Mutating a minibinder against an Arc family protein

The target is an Arc family DNA-binding protein from Bacillota. Its binding site spans the first helix, the loop and strand that follow, and parts of the later helices.

Target sequence: MSPASKAQQKAVNKYMKENYDRVNLTVPKGKKETIASHAQKQGKSLNGYINEAIDEKMERDNQDK

Starting 89-residue binder: DYVVIDLEAQARLDPATELVRDMKKMMKENPDLVTPALETAFKNVEDALTAFRTAVEAMEDVSAYGKIDALHKDLKTALQNFATTLNNQ

Backbone model:
Amino acid sequence: MSPASKAQQKAVNKYMKENYDRVNLTVPKGKKETIASHAQKQGKSLNGYINEAIDEKMERDNQDK
Amino acid sequence: DYVVIDLEAQARLDPATELVRDMKKMMKENPDLVTPALETAFKNVEDALTAFRTAVEAMEDVSAYGKIDALHKDLKTALQNFATTLNNQ
């Protein structure tokens, strides 16, 4: 097995093993596109933007005075 | 009116896109490994990713779960088939 072949199998295995909680987010119609537009301006995916916002909120709440 | 976003499926889009991009890069960097069978397997990965992404991005309510889950299973099958094809050469 070539080094490239080993690397690709490892990458596929990593993708297959990744675990995610299934969380639904319900938003008013149109808001998904608005969030996606904000994310795009920062070079982020919709998911990346939402998770970053959640992390930032939790961090602020943990530091709340 | 409200729409539902499947955050788990959304979280899959970037890793899947990156994996497919890296497969294409590997094929360009290793032309000696590229056969018609590998090209066909890669095309199937690209098509499965496109179908999965389209369904995830078009989701409006939980009735889409069945389609999203089936397309993700198809993508996973295509990804493994690509790796298997590469390993058999």
């Amino acid at each position: 097995m070539s080094p490239a072949s080993k690397a690709q199998q490892k990458a596929v295995n990593k993708y297959m093993k990744e675990n995610y909680d299934r969380v639904n987010l319900t938003v008013p119609k149109g808001k998904k596109e608005t969030i996606a537009s904000h994310a795009q301006k920062q070079g982020k995916s919709l998911n990346g933007y939402i998770n970053e916002a959640i992390d930032e909120k939790m961090e602020r709440d943990n530091q709340d005075k | 009116d409200y729409v539902v976003i499947d955050l788990e499926a959304q979280a899959r889009l970037d890793p899947a896109t990156e994996l497919v991009r890296d497969m294409k890069k590997m094929m360009k960097e290793n032309p000696d490994l590229v056969t018609p069978a590998l090209e066909t397997a890669f095309k199937n990965v690209e098509d499965a990713l496109t179908a999965f992404r389209t369904a995830v991005e078009a989701m409006e309510d939980v009735s889409a779960y069945g389609k999203i889950d089936a397309l993700h299973k198809d993508l996973k099958t295509a990804l493994q088939n690509f790796a298997t094809t590469l390993n058999n050469q």

All structures and binding outcomes here are computed, and none is measured. Each variant is made from and compared with the parent, the best design so far.

Gain, loss or no change from mutating binder Lys76 to Met?

Result: Essentially no predicted change, so the parent stays. Both side chains reach from the third helix to target Met16, suggesting that this contact needs no charge. Binder Arg12 loses its contacts with target Tyr15.

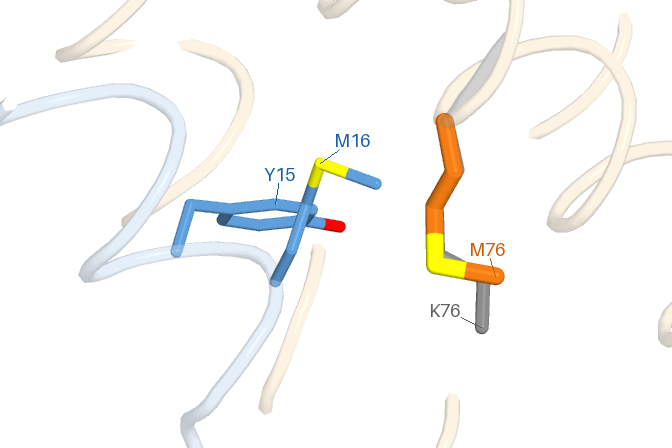
Lys76 to Met near target Tyr15 and Met16, with the old side chain gray, the new orange and target residues blue. Each close-up shows one of several predicted models, with close polar atoms joined by dashes; the text follows the consensus of the predictions, so the two can differ.

Do binder Asp6 to Leu and Pro15 to Val improve recognition of the target?

Result: No, predicted recognition worsens greatly. In the parent, Asp6 on the strand forms a salt bridge with target Arg22, and Pro15 in the first helix rests against target Tyr15. The variant cannot be placed reliably, and either mutation could be responsible.

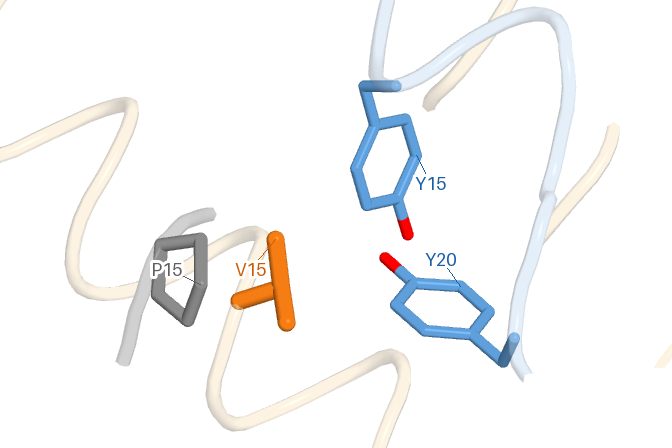
Pro15 to Val near target Tyr15 and Tyr20.

How do binder Tyr65 to His and Lys76 to Pro affect the favorability of binding?

Result: It is predicted to rise, and both mutations carry forward. Like tyrosine, His65 in the third helix lies against target Arg22 and hydrogen-bonds to target Asn24. Pro76 still meets target Met16, while binder Arg12 lets go of target Tyr15. These contacts do not explain the gain.

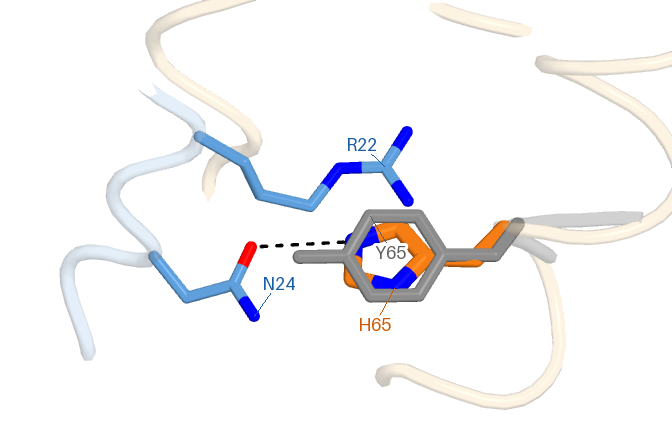
Tyr65 to His near target Arg22 and Asn24.

Does the binder stick better with Asp6 to Leu and Asp22 to Glu?

Result: No, modelled binding is worse. Leu6 gives up the salt bridge to target Arg22, and Glu22 in the first helix only grazes target Gln8 and Ala11. The binder shifts, its strand losing contacts with target Thr26 and Lys29. Both variants carrying Leu6 suffer, which suggests that the aspartate matters.

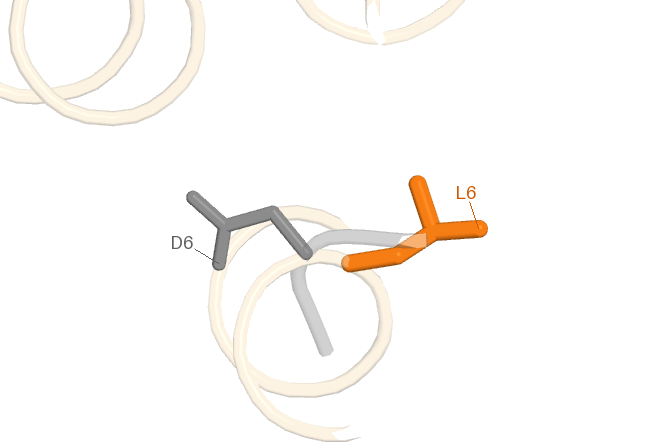
Asp6 to Leu, with the parent laid onto the new pose.

Gain, loss or no change from binder Glu8 to Val and Leu86 to Lys?

Result: A large predicted loss, with no dependable binding arrangement. Valine cannot reproduce the salt bridge from first-helix Glu8 to target Arg22. Lysine brings a charge to where Leu86, late in the third helix, sits against target Ser5 and Gln8. Either change may hurt.

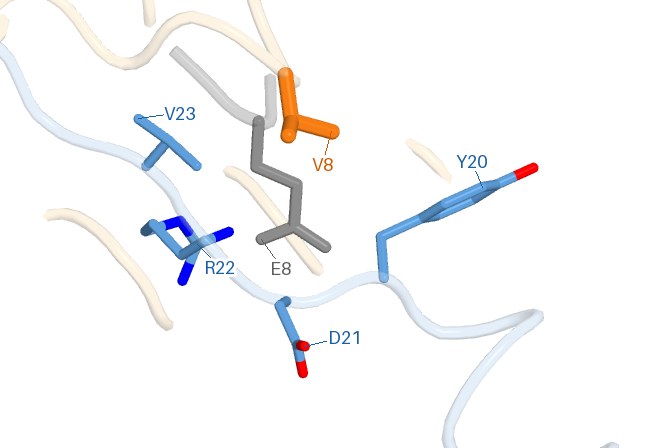
Glu8 to Val near target Tyr20, Asp21 and Arg22.

Is recognition improved by binder Leu7 to Phe and Arg12 to Asn?

Result: No, it is expected to be far poorer, and the binder's position becomes uncertain. In the parent's first helix, Leu7 nestles among target Val23, Leu25 and Ile50, while Arg12 leans on target Tyr20. Phenylalanine may crowd that hydrophobic patch, or asparagine may be too short.

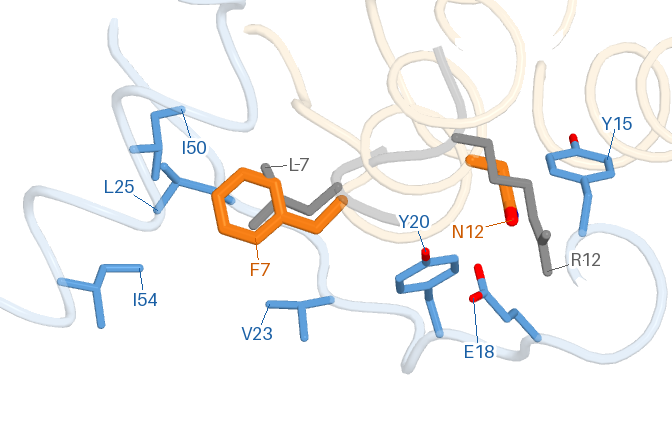
Leu7 to Phe and Arg12 to Asn near target Tyr20, Val23, Leu25 and Ile50.

How does binding favorability respond to binder Ala11 to His and Ala83 to Gln?

Result: Computed favorability falls sharply. His11 in the first helix keeps contact with target Tyr20 and adds a hydrogen bond to target Asn47, while Gln83 in the third stays against target Gln9. However, binder Met26, His72 and Gln80 lose contacts, perhaps because the added bulk alters how the helices sit.

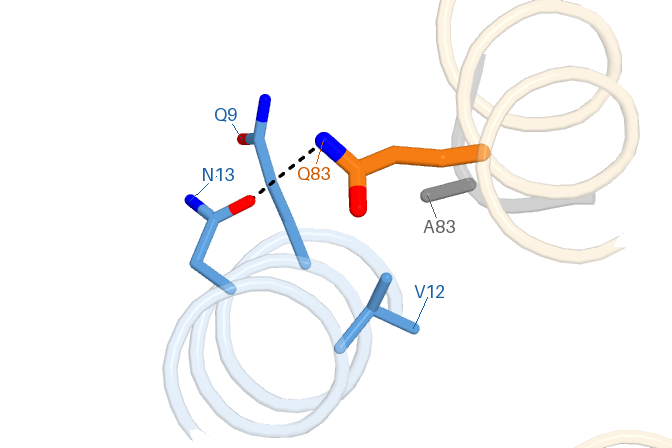
Ala83 to Gln near target Gln9, Val12 and Asn13.

Would binder Ala11 to Tyr alone give a tighter hold?

Result: No, predicted binding is much weaker. Tyrosine retains target Tyr20 and reaches target Asn47 and Asn51, but the salt bridge from binder Glu8 to target Arg22 disappears. The ring seems to win contacts at its neighbors' expense.

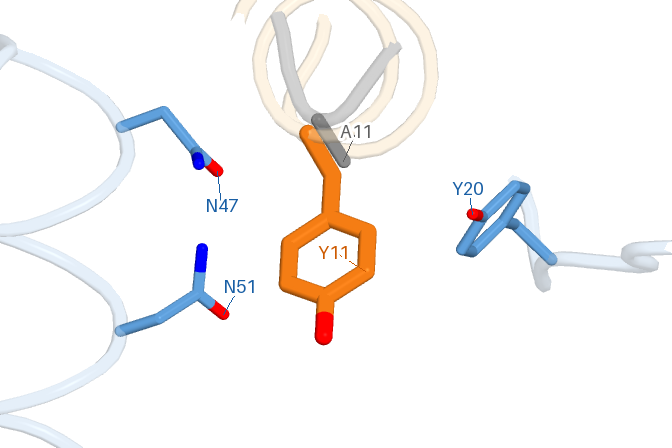
Ala11 to Tyr near target Tyr20, Asn47 and Asn51.

Gain, loss or no change from binder Ala11 to Asp?

Result: A large computed loss. Aspartate still touches target Tyr20 and adds a hydrogen bond to target Asn51, while binder His72 no longer packs against target Tyr15. Since histidine, tyrosine and aspartate all fare badly, this position probably needs a small side chain.

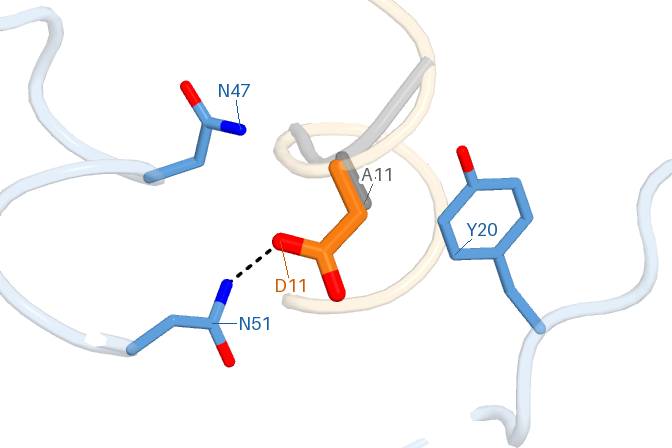
Ala11 to Asp near target Tyr20, Asn47 and Asn51.

Do binder Met26 to Ile and Asn87 to Glu confer better recognition?

Result: No, predicted recognition is about the same, and neither is kept. Ile26 in the first helix holds target Gln8 but loses target Ala4. Glu87 in the third gives up hydrogen bonds to target Ser5 and Gln9. New packing between binder Met23 and target Gln8 may partly compensate.

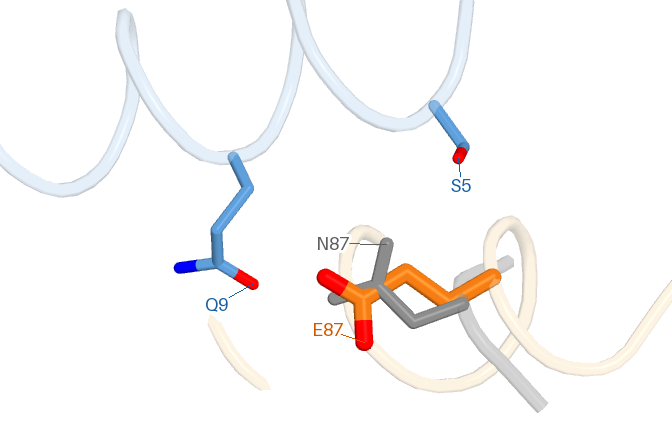
Asn87 to Glu near target Ser5 and Gln9.

What happens to binding favorability with binder Phe52 to Tyr and Pro76 to Met?

Result: It goes up in the prediction, making this the new parent. Neither residue at second-helix position 52 contacts the target consistently, and Met76 meets target Met16 as proline does. Methionine generally suits a helix better, but the gain cannot be assigned to either mutation.

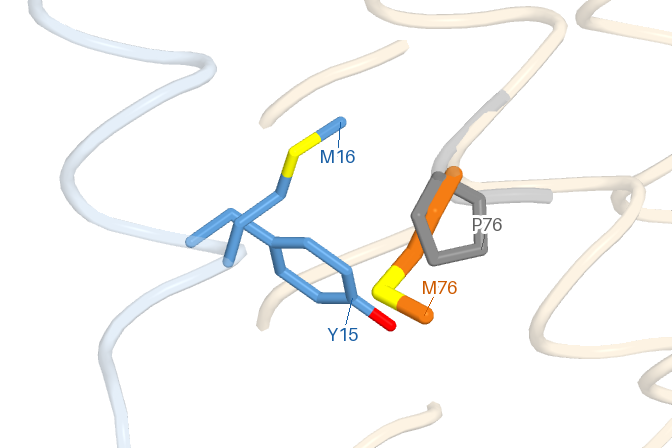
Pro76 to Met near target Tyr15 and Met16.

Do Met59 to Tyr and Leu75 to Tyr help the binder stick?

Result: No, expected binding weakens. Loop residue 59 keeps its backbone hydrogen bond to target Lys32, and third-helix Tyr75 presses on target Tyr15, which leucine only brushes. Binder His65 trades its hydrogen bond with target Asn24 for one with target Arg22, possibly a poor exchange.

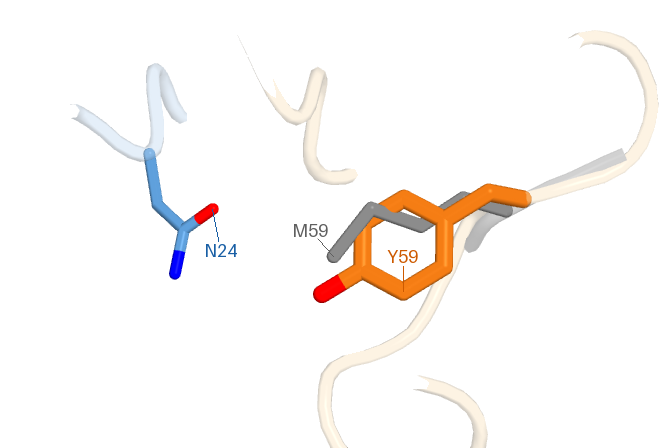
Met59 to Tyr near target Asn24.

Gain, loss or no change from binder Met23 to Gln and His65 to Glu?

Result: No appreciable predicted change, so the parent stays. Gln23 in the first helix turns a glancing contact with target Gln8 into packing. Glu65 keeps the hydrogen bond to target Asn24 but no longer lies against target Arg22. The effects may cancel.

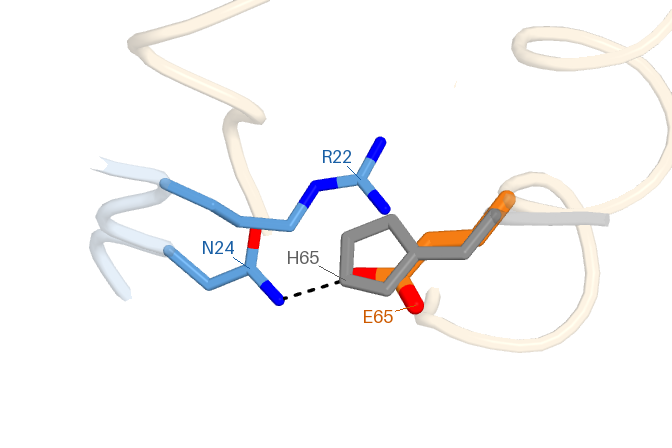
His65 to Glu near target Arg22 and Asn24.

Does binder Pro15 to Gly improve recognition?

Result: Yes, modelled recognition improves, and Gly15 is kept. Glycine loses most of proline's contact with target Tyr15, but binder Arg12 gains hydrogen bonds to that residue and to the backbone of target Glu18. Removing the rigid ring may let the first helix settle more favorably.

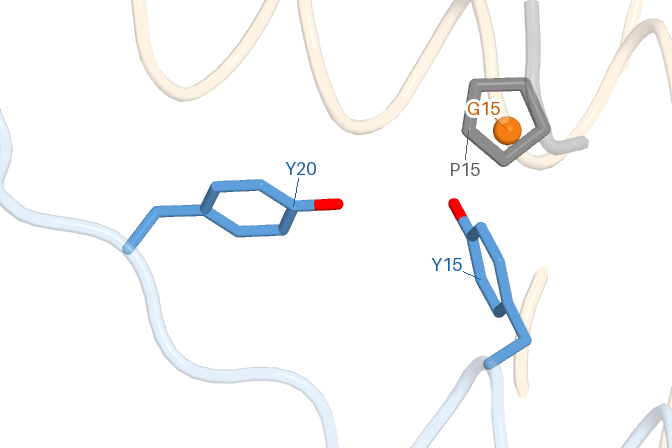
Pro15 to Gly near target Tyr15 and Tyr20.

How is binding favorability affected by binder Ile5 to Pro?

Result: It is predicted to drop steeply, leaving no trustworthy pose. Ile5 touches target Lys32 and Leu46 and shares a backbone hydrogen bond with target Leu25. Proline lacks an amide hydrogen, so it probably disrupts the pairing of the strands.

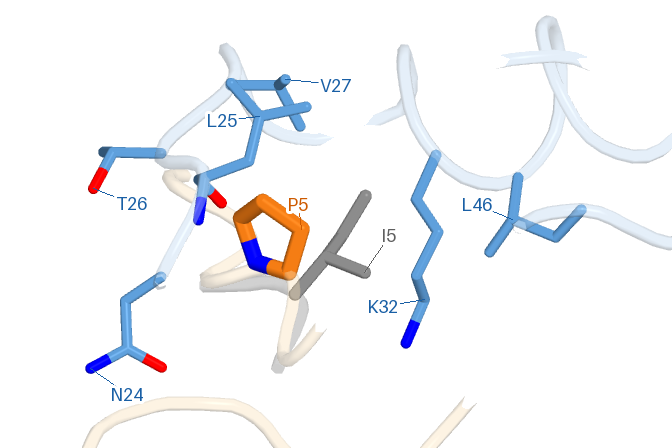
Ile5 to Pro, laid onto the parent's pose, near target Leu25, Lys32 and Leu46.

Does His65 to Gln make the binder hold on better?

Result: Yes, predicted binding improves, and Gln65 joins the parent. It preserves the packing against target Arg22 and the hydrogen bond to target Asn24, while binder Ile5 gains contact with target Val27. The flexible amide may make the same interactions with better geometry.

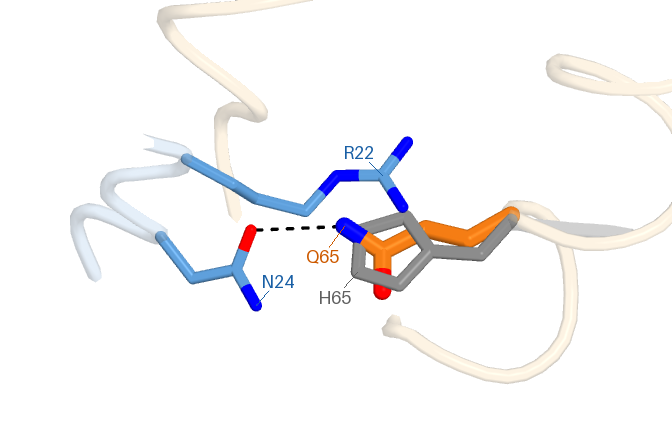
His65 to Gln near target Arg22 and Asn24.

Gain, loss or no change from binder Asp6 to Glu and Glu57 to Ala?

Result: A large modelled loss, without a reliable placement. Glu6 keeps the charge that pairs with target Arg22 but may be too long. Glu57 in the second helix bonds to target Lys32 through its backbone, though its charge could also help. Their effects cannot be separated.

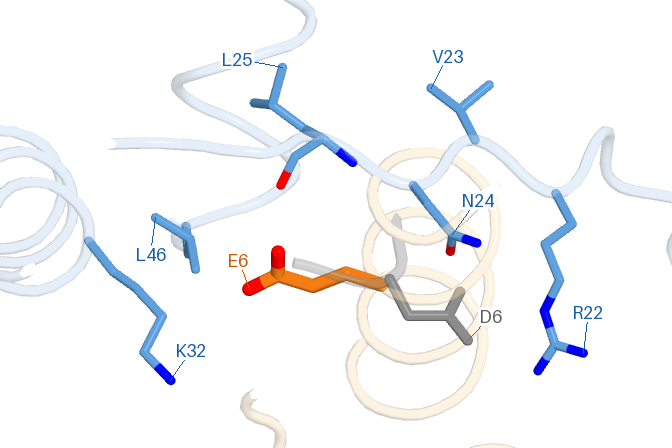
Asp6 to Glu, laid onto the parent's pose, near target Arg22 and Asn24.

Is the target recognized better with binder Tyr2 to Leu?

Result: No, computed recognition is roughly unchanged, and Tyr2 stays. On the strand, tyrosine covers target Thr26, Val27 and Pro28, whereas leucine reaches only Thr26. The ring's wider coverage appears dispensable.

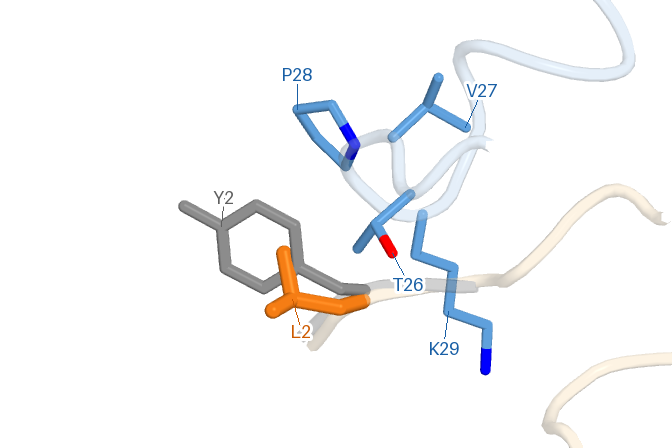
Tyr2 to Leu near target Thr26, Val27 and Pro28.

The best design overall is predicted to bind far better than the start. Its net mutations are Pro15 to Gly, Phe52 to Tyr, Tyr65 to Gln and Lys76 to Met.

Final sequence: DYVVIDLEAQARLDGATELVRDMKKMMKENPDLVTPALETAFKNVEDALTAYRTAVEAMEDVSAQGKIDALHKDLMTALQNFATTLNNQ

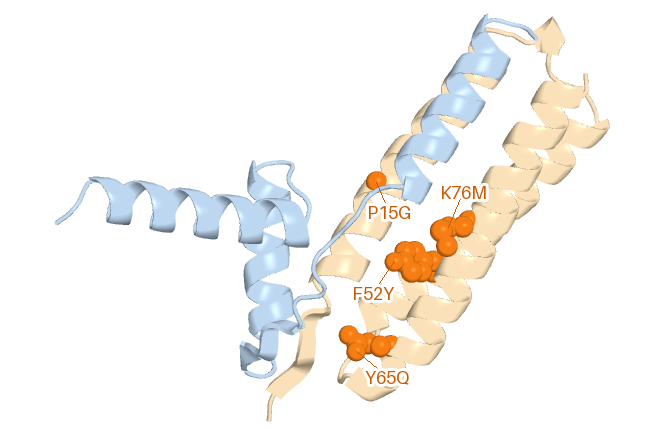
The final complex, with the target pale blue, the binder pale orange and mutated side chains as orange spheres.

The predictions favor a binder whose backbone, at positions 1, 3, 5 and 7, pairs along the target's strand, with hydrophobic Ile5 and Leu7 packed alongside. Acidic binder residues Asp6, Glu8 and Asp69 surround target Arg22, while binder Leu19, His72, Met76, Leu79 and Leu86 cover the target's first helix. Within the binder, the predictions prefer small alanine at 11, glycine over proline at 15 and hydrogen-bonding glutamine at 65, with some latitude at 2, 26 and 87. They argue against proline in the strand, larger residues at 11 even when these add hydrogen bonds, and, less certainly, any change to the acids at 6 and 8.